# Mutating an antibody Fv against a bacterial phasin

The target is a phasin domain-containing protein, from a family that coats bacterial polyester storage granules. Its sequence, possibly a single domain, is: MYTEFFKTFSDQTEKNFEPYIKFNKLVTKNVEVLTELQLNAIRTYSDLGLAQMKAASEIKDVTSLTSFNSQQLGVLNKLSQQMMDDSKKLQNIAKEFKDDVEKLASENLKTVTPA

The binder is an antibody Fv, which starts as: VH: EVQLQQSGPELVKPGASVKMSCKASGYRFNLVEMHWVKQKPGQGLEWIGYIYIYDSSTKYNEKFKGKATLTSDKSSSTAYMELSSLTSEDSAVYYCARGKTMEYWGQGTLVTVSA VL: DIVMTQSPATLSVTPGDRVSLSCRASQSVLSFLHWYRQKSHESPRLLIKYVSTPASGIPSRFSGSGSGSDFTLSINSVEPEDVGVYYCQNTFNFPYTFGSGTKLEIK

The predicted pose of the binder on its target:
């Protein structure tokens, strides 16, 4: 019966393309996380920089200088926290991607090389 | 689409502990922060802290240090929160929320502390 | 801790009205201010991030403005589905405090 042959052929073809589909999904998920990190970083560093530039341009007296210095301390603390977090997250995104690619490659070898 | 599924309601006695879960669907779950938020009945929202699932690093609201403990299981994409030494003040709905701007929220876990 | 104060506590409106909800921080949070809506018996939903950027899928009638310590969420034509409690949140410094909330209800 030709139905059984077509089913066997279809199953074999799907099995051969599955690794490429899994890899594309992996890449897509990692690009999404990386894009989110990059957009947040651009927003954060730009907002911190603009806030300090605006505050500096408004220094007119002792009161506004004191306000600028107080804001500068908050900005430095936020910047330090953000830089540490972003560096850690970038490293972890890269490591997770590498580990997942290695896992997918290992699964491929098991499929191709019967025990 | 990202979904966060929290564990079911808990009825517990004063002085006990409770551990609740937040399971995510999606590969990128462990590469972003998971926040926890408390809401007492008829009241507002209170930030408890977050855990970065990838390396289990945490940041707590000082108010909840010693009360809440955040842990995670990277392999199951699940974050956990344990509340210790329960009192009536701990009766609330507890939410998990993902991301720096908390884009995705779980459905909440109701904890009722009753003699 | 940065205290986020919202006003009014309750706002009763007619569908189609333009409304403004206020959020004030006890010290500057720069642009690290976000808005959420919580409908009855639901989880909060992000509306506006970083003062003025709408979240994905948020209707255009929602807009945010302000800077530093004074912020406003505007709804230019209230619909019945907008009933709920609105919260602002600070993410400039830890702890990430929420505001007291503004309850929006239909007359």
């Amino acid at each position: 019966m030709y139905t059984e042959f077509f089913k066997t052929f279809s199953d074999q073809t799907e099995k051969n393309f599955e690794p490429y589909i899994k890899f594309n999904k992996l890449v897509t998920k990692n690009v999404e996380v990386l894009t989110e990190l990059q957009l947040n970083a651009i927003r954060t560093y730009s907002d911190l920089g603009l806030a300090q530039m605006k505050a500096a341009s408004e220094i007119k007296d002792v009161t506004s200088l004191t306000s600028f210095n107080s804001q500068q301390l908050g900005v430095l603390n936020k910047l330090s926290q953000q830089m540490m977090d972003d560096s850690k997250k970038l490293q972890n995104i890269a490591k997770e991607f590498k580990d997942d690619v290695e896992k997918l490659a290992s699964e491929n070898l098991k499929t191709v090389t019967p025990a | 689409e990202v979904q966060l599924q929290q564990s079911g309601p808990e009825l517990v006695k004063p002085g006990a502990s409770v551990k609740m879960s937040c399971k995510a669907s999606g590969y990128r779950f462990n590469l972003v922060e998971m926040h926890w938020v408390k809401q007492k009945p008829g009241q507002g929202l209170e930030w408890i802290g977050y855990i970065y699932i990838y390396d289990s690093s945490t940041k707590y609201n000082e108010k909840f240090k010693g009360k809440a403990t955040l842990t995670s299981d990277k392999s199951s994409s699940t974050a956990y929160m344990e509340l210790s030494s329960l009192t009536s003040e701990d009766s609330a709905v507890y939410y998990c929320a993902r991301g720096k701007t908390m884009e995705y929220w779980g459905q909440g876990t109701l904890v009722t502390v009753s003699a | 801790d940065i205290v986020m104060t919202q006003s009014p506590a309750t706002l009763s409106v007619t569908p189609g009205d333009r409304v403004s909800l206020s959020c004030r921080a006890s010290q500057s949070v720069l642009s690290f201010l976000h808005w959420y809506r919580q409908k009855s018996h639901e989880s909060p939903r992000l509306l506006i991030k970083y003062v003025s950027t709408p979240a994905s899928g948020i209707p255009s009638r929602f807009s945010g403005s302000g800077s530093g310590s004074d912020f406003t969420l505007s709804i230019n034509s209230v619909e019945p589905e907008d009933v709920g409690v609105y919260y602002c949140q600070n993410t400039f410094n830890f702890p990430y405090t929420f505001g007291s909330g503004t309850k929006l209800e239909i007359k």

The site is helical and spans target residues 26–52 and 71–100, mixing charged side chains with hydrophobic ones such as V33, L48 and V75. Numbering is sequential along each chain, without an antibody scheme. All structures and binding outcomes here are computational predictions, not measurements. Each mutant is made from, and compared with, the best design so far, called the incumbent.

## 1. Heavy-chain V32→Y and light-chain L30→F/N93→D

This triple mutant is predicted to bind more tightly than the starting design and becomes the incumbent. In CDR-H1, where valine made no stable contact, Y32 lies against target V33 and E36 and hydrogen-bonds to E36. In CDR-L1, F30 keeps leucine's contacts with target A51 and Q71 and also reaches L48 and V75. Light-chain position 93 stays unengaged. Nearby, heavy-chain R28 forms salt bridges to target E96 and D100, which heavy-chain Y27 releases. The larger aromatics plausibly cover more surface, but no mutation can be credited alone.

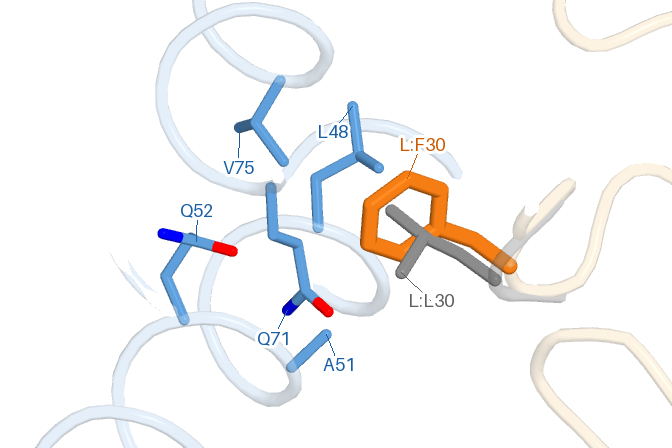
Light-chain L30→F beside target L48, A51, Q71 and V75, with the old side chain gray, the new one orange and target residues blue. Throughout, dashed lines are the polar contacts of just the one model drawn; the text follows the consensus of the predictions, so the two can differ.

## 2. Light-chain T53→E

Predicted binding is essentially unchanged, and the incumbent stays. This CDR-L2 position trades a hydrogen bond with target R43 for a salt bridge, whose attraction may be offset by the cost of desolvating the charges.

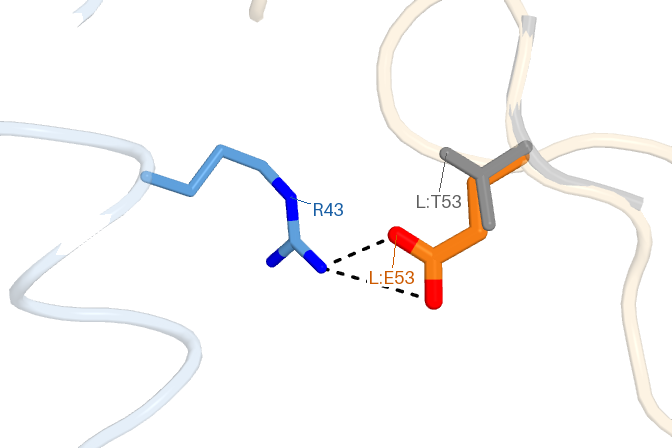
Light-chain T53→E beside target R43.

## 3. Heavy-chain N30→T and light-chain F30→R/F32→Y

The mutant is predicted to bind far more weakly and is discarded. In the incumbent, heavy-chain N30 hydrogen-bonds to target E96, while the two CDR-L1 phenylalanines flank target L48. Arginine may suit that largely nonpolar patch poorly, but with no reliable model of the complex, the cause remains open.

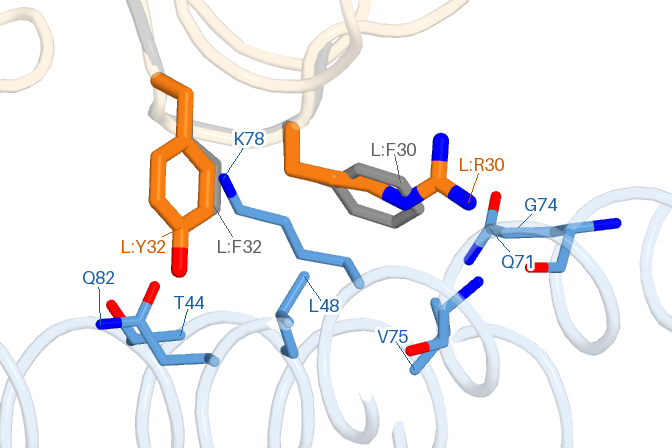
Light-chain F30→R/F32→Y laid onto the incumbent's pose, near target T44, L48, V75 and K78.

## 4. Heavy-chain E33→V/Y52→V and light-chain F92→L

Far weaker binding is predicted, so none of these is kept. The mutations remove heavy-chain E33's salt bridge to target K89, the heavy-chain Y52 ring beside target K88, K89 and N92, and the light-chain F92 ring against target K78. The mutant cannot be placed with confidence, and the losses cannot be separated.

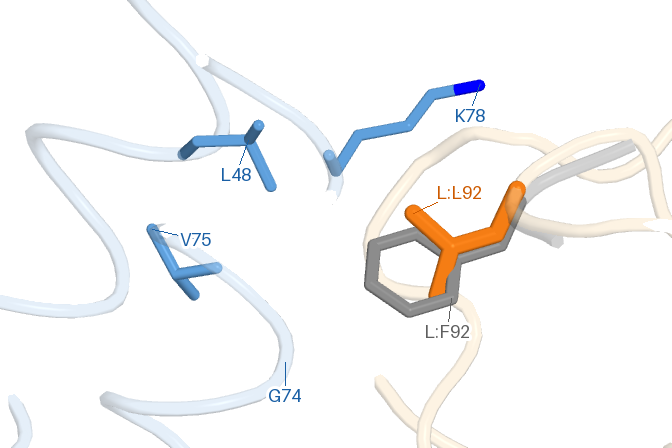
Light-chain F92→L laid onto the incumbent's pose, near target L48, G74, V75 and K78.

## 5. Heavy-chain L31→D and light-chain F30→L/Y50→A

This combination is predicted to bind more weakly and is dropped. Heavy-chain L31 nestles among target V33, N92, I93 and E96, whereas aspartate retains only V33 and brings a negative charge near E96. Light-chain L30 falls short of target L48 and V75, and light-chain A50 gives up tyrosine's contact with target R43. Repulsion and lost packing could both contribute.

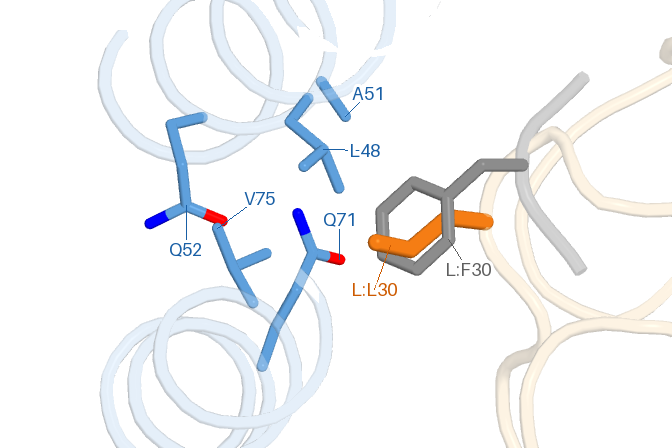
Light-chain F30→L beside target L48, A51, Q71 and V75.

## 6. Heavy-chain Y54→A

The alanine mutant is predicted to bind more tightly and replaces the incumbent. Either side chain at this CDR-H2 position touches target N92. The contacts do not explain the gain, since none is added and some lapse, including heavy-chain R28's salt bridge to target E96. Perhaps the ring is too bulky here.

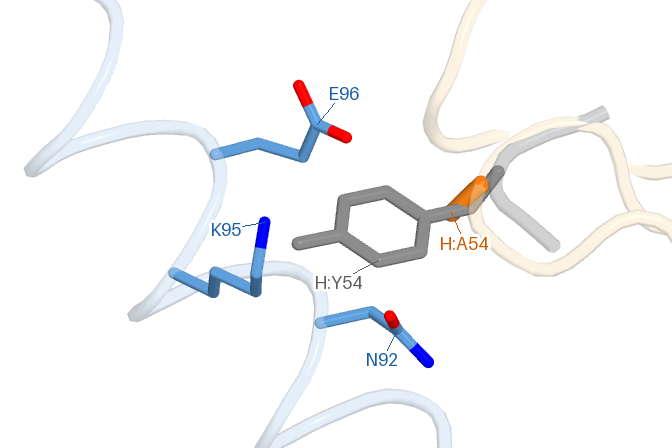
Heavy-chain Y54→A beside target N92, K95 and E96.

## 7. Light-chain F92→Y

The mutant is expected to bind about as tightly as the incumbent, which is retained. Both CDR-L3 rings rest against target K78, and the backbone hydrogen bond to it survives, although the one from light-chain T91 is lost. The added hydroxyl finds no partner.

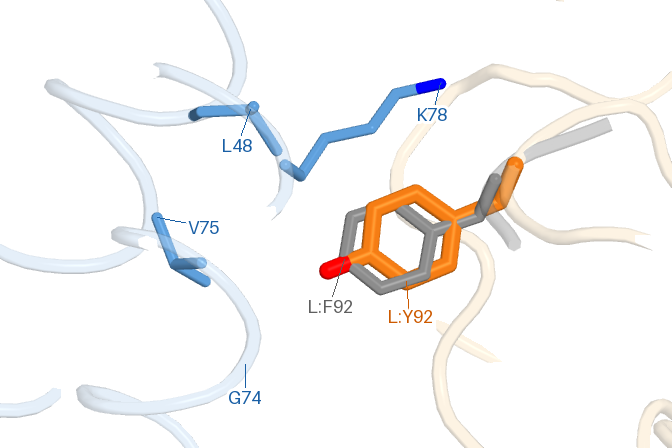
Light-chain F92→Y near target L48, G74, V75 and K78.

## 8. Heavy-chain K100→Q

There is no appreciable change in predicted binding, and lysine stays. In CDR-H3 it forms a salt bridge with target D85 but also sits near the positive target K89. Glutamine gives up both attraction and repulsion and hydrogen-bonds to target N40, apparently an even exchange.

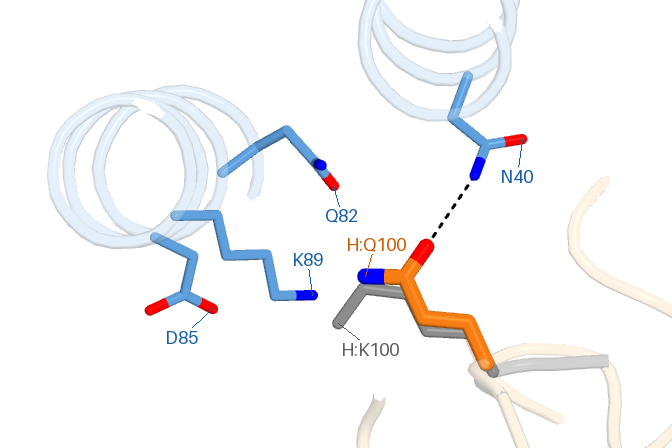
Heavy-chain K100→Q among target N40, Q82, D85 and K89.

## 9. Heavy-chain Y32→Q

Predicted binding holds level, so tyrosine remains. Glutamine preserves the hydrogen bond to target E36 but loses the ring's packing against V33 and E36, while heavy-chain D55 gains a hydrogen bond to target N92. The ring therefore seems dispensable, at least when these polar contacts are available.

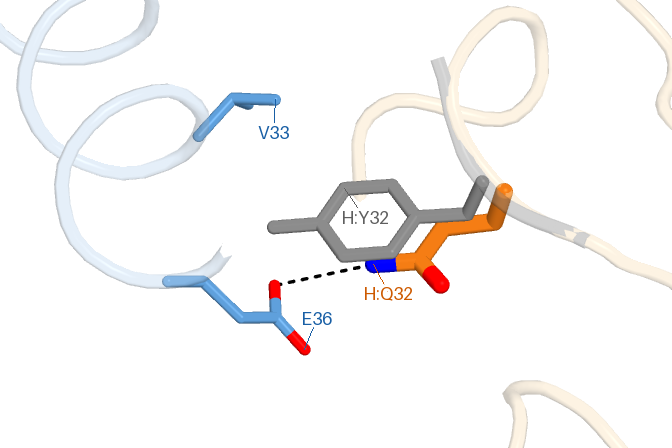
Heavy-chain Y32→Q beside target V33 and E36.

## 10. Heavy-chain G26→P

The model predicts much the same binding, and the mutation is not adopted. Glycine and proline alike only graze target K29, and restricting the backbone at this edge of CDR-H1 brings no evident benefit.

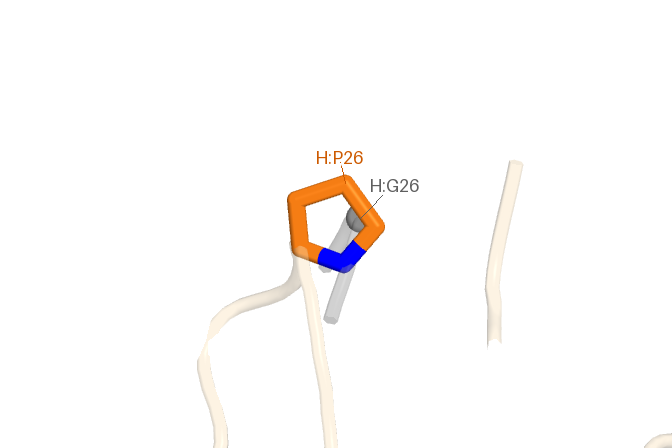
Heavy-chain G26→P, with no target residue close enough to be drawn.

## 11. Light-chain F32→V

Valine is predicted to bind more weakly and is rejected. Phenylalanine spans target T44, L48 and K78, whereas valine merely brushes target D47. Light-chain T91 also loses its backbone hydrogen bond to target K78, and heavy-chain K100 its salt bridge to target D85, though heavy-chain R98 pairs with target E36. The ring probably fills a space that valine cannot.

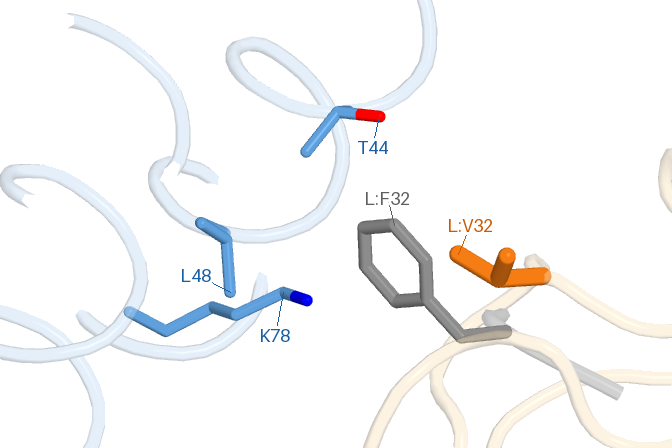
Light-chain F32→V beside target T44, L48 and K78.

## 12. Heavy-chain R28→L

Tighter binding is predicted, making this mutant the new incumbent. Arginine in CDR-H1 touches target K29 and forms a salt bridge with target D100. Leucine forfeits the bridge but lies against both K29 and N30 of the target, and heavy-chain Y52 regains contact with target K88. Nonpolar packing, without a positive charge beside K29, may be worth more than the ion pair.

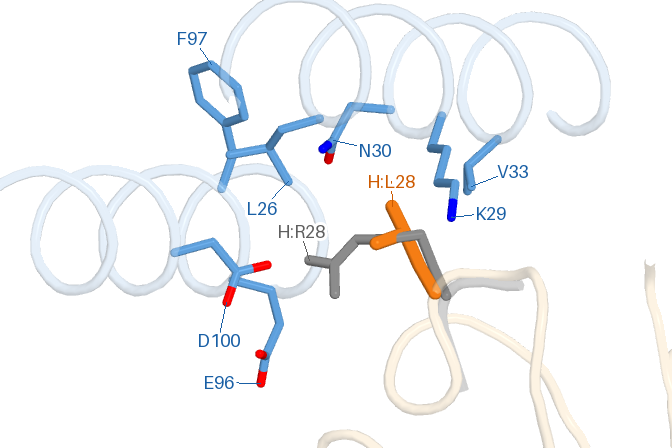
Heavy-chain R28→L near target L26, K29, N30 and D100.

## 13. Heavy-chain A54→K

With lysine, the Fv is predicted to bind far more weakly, so alanine is kept. Alanine sits against target N92, while the mutant yields no dependable binding geometry. Since tyrosine also fares worse than alanine, limited room is a reasonable inference, and nearby target K95 might additionally repel lysine.

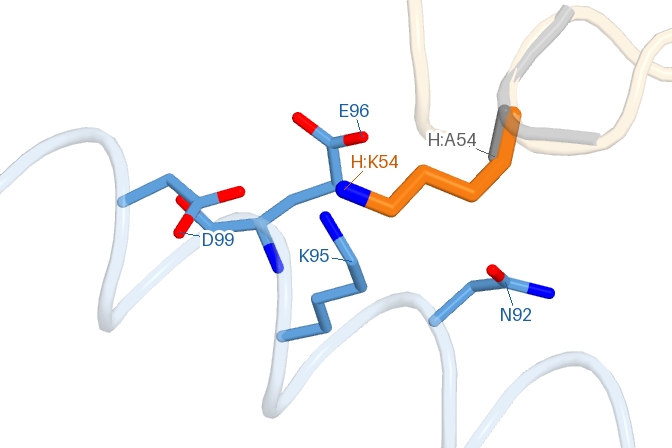
Heavy-chain A54→K laid onto the incumbent's pose, near target N92, K95, E96 and D99.

## 14. Light-chain S31→L

This substitution is predicted to weaken binding greatly and is not carried forward. Serine in CDR-L1 hydrogen-bonds to target D47, which a leucine side chain cannot do. The Fv settles differently, with the leucine against target A51, Q52, Q71 and V75 and heavy-chain N30 losing its hydrogen bond to target E96. The small polar residue may help hold the whole Fv in register.

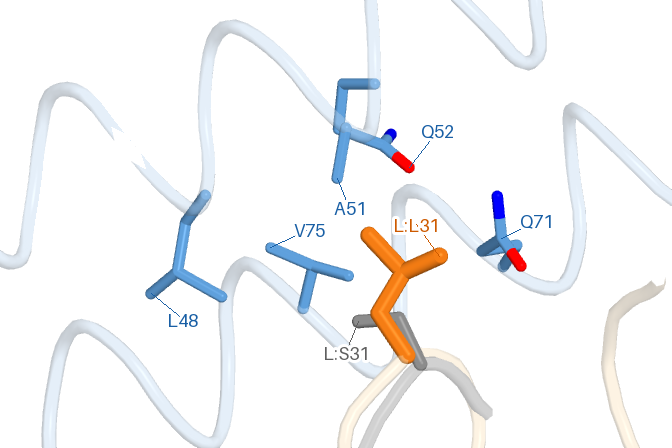
Light-chain S31→L near target A51, Q52, Q71 and V75, with the old binder laid onto the new pose.

## 15. Heavy-chain L28→V/L31→P and light-chain F92→L

The prediction is for much weaker binding, and the incumbent stands. Light-chain L92 preserves the contacts with target K78, but the Fv moves. Heavy-chain V28 leaves target K29 and N30 for E32, V33 and E36, while heavy-chain P31 abandons target N92, I93 and E96 for E36 and L37, keeping V33. This suggests disruption in CDR-H1, although no mutation is isolated.

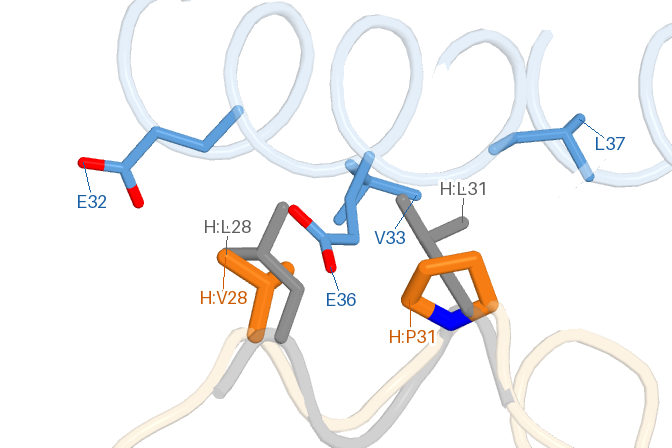
Heavy-chain L28→V/L31→P near target E32, V33, E36 and L37, with the old binder laid onto the new pose.

## 16. Light-chain F30→Y

Tyrosine is predicted to bind comparably, and phenylalanine stays. The new ring still covers target L48, A51 and V75, losing only Q71, so either aromatic appears to serve.

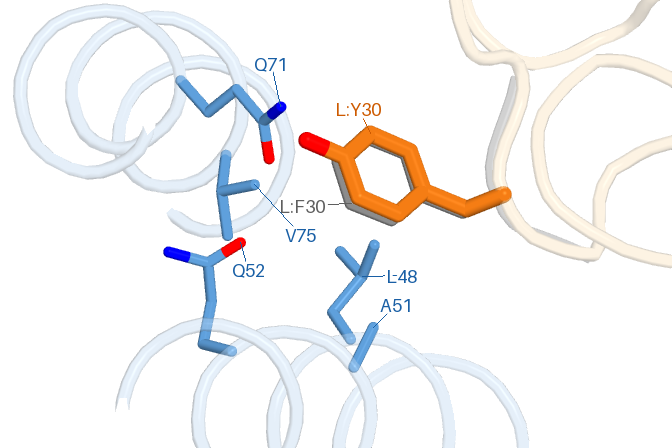
Light-chain F30→Y beside target L48, A51, Q71 and V75.

## 17. Heavy-chain Y52→Q

Glutamine is predicted to bind far more weakly and is set aside. The CDR-H2 tyrosine lies across target K88, K89 and N92, whereas glutamine scarcely reaches K89. The Fv is displaced, and heavy-chain L28 leaves target K29 and N30. A broad ring against the lysines' aliphatic stems probably anchors this region, consistent with the outcome of the earlier mutant containing valine here.

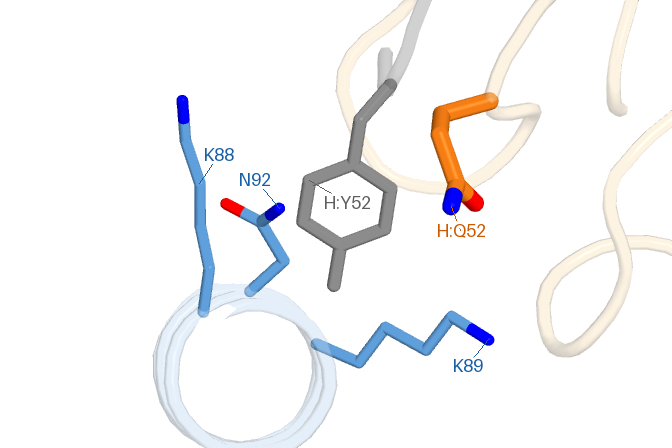
Heavy-chain Y52→Q beside target K88, K89 and N92.

## The resulting design and the target's preferences

The best design is mutant 12, carrying heavy-chain R28→L/V32→Y/Y54→A and light-chain L30→F/N93→D. It is predicted to bind far more tightly than the starting Fv, with a confidently modelled interface. Its sequence is: VH: EVQLQQSGPELVKPGASVKMSCKASGYLFNLYEMHWVKQKPGQGLEWIGYIYIADSSTKYNEKFKGKATLTSDKSSSTAYMELSSLTSEDSAVYYCARGKTMEYWGQGTLVTVSA VL: DIVMTQSPATLSVTPGDRVSLSCRASQSVFSFLHWYRQKSHESPRLLIKYVSTPASGIPSRFSGSGSGSDFTLSINSVEPEDVGVYYCQNTFDFPYTFGSGTKLEIK

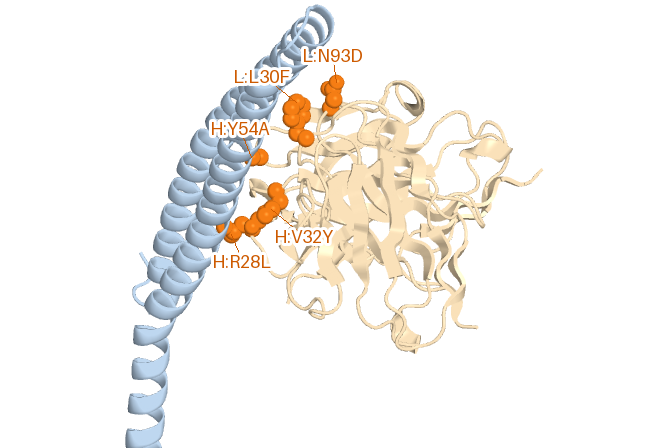
The final complex, with the target pale blue, the binder pale orange and side chains that differ from the start as orange spheres.

On the heavy chain, the predictions favor Y52 across target K88, K89 and N92, a small residue at 54, and leucine at 28 against target K29 and N30. Position 32 accepts tyrosine or glutamine as a hydrogen-bond donor to target E36. L31, beside target V33 and I93, also looks worth keeping, though it is only changed in combination.

On the light chain, they favor F32 against target T44, L48 and K78, serine at 31 beside target D47, and phenylalanine or tyrosine at 30, over target L48 and V75, and at 92, against target K78.

Salt bridges offer no predicted advantage at light-chain 53 or heavy-chain 28 and 100. The changes to avoid, by these predictions, are shrinking the rings at heavy-chain 52 and light-chain 32, putting a large side chain at heavy-chain 54, and replacing light-chain S31 with a bulky hydrophobe.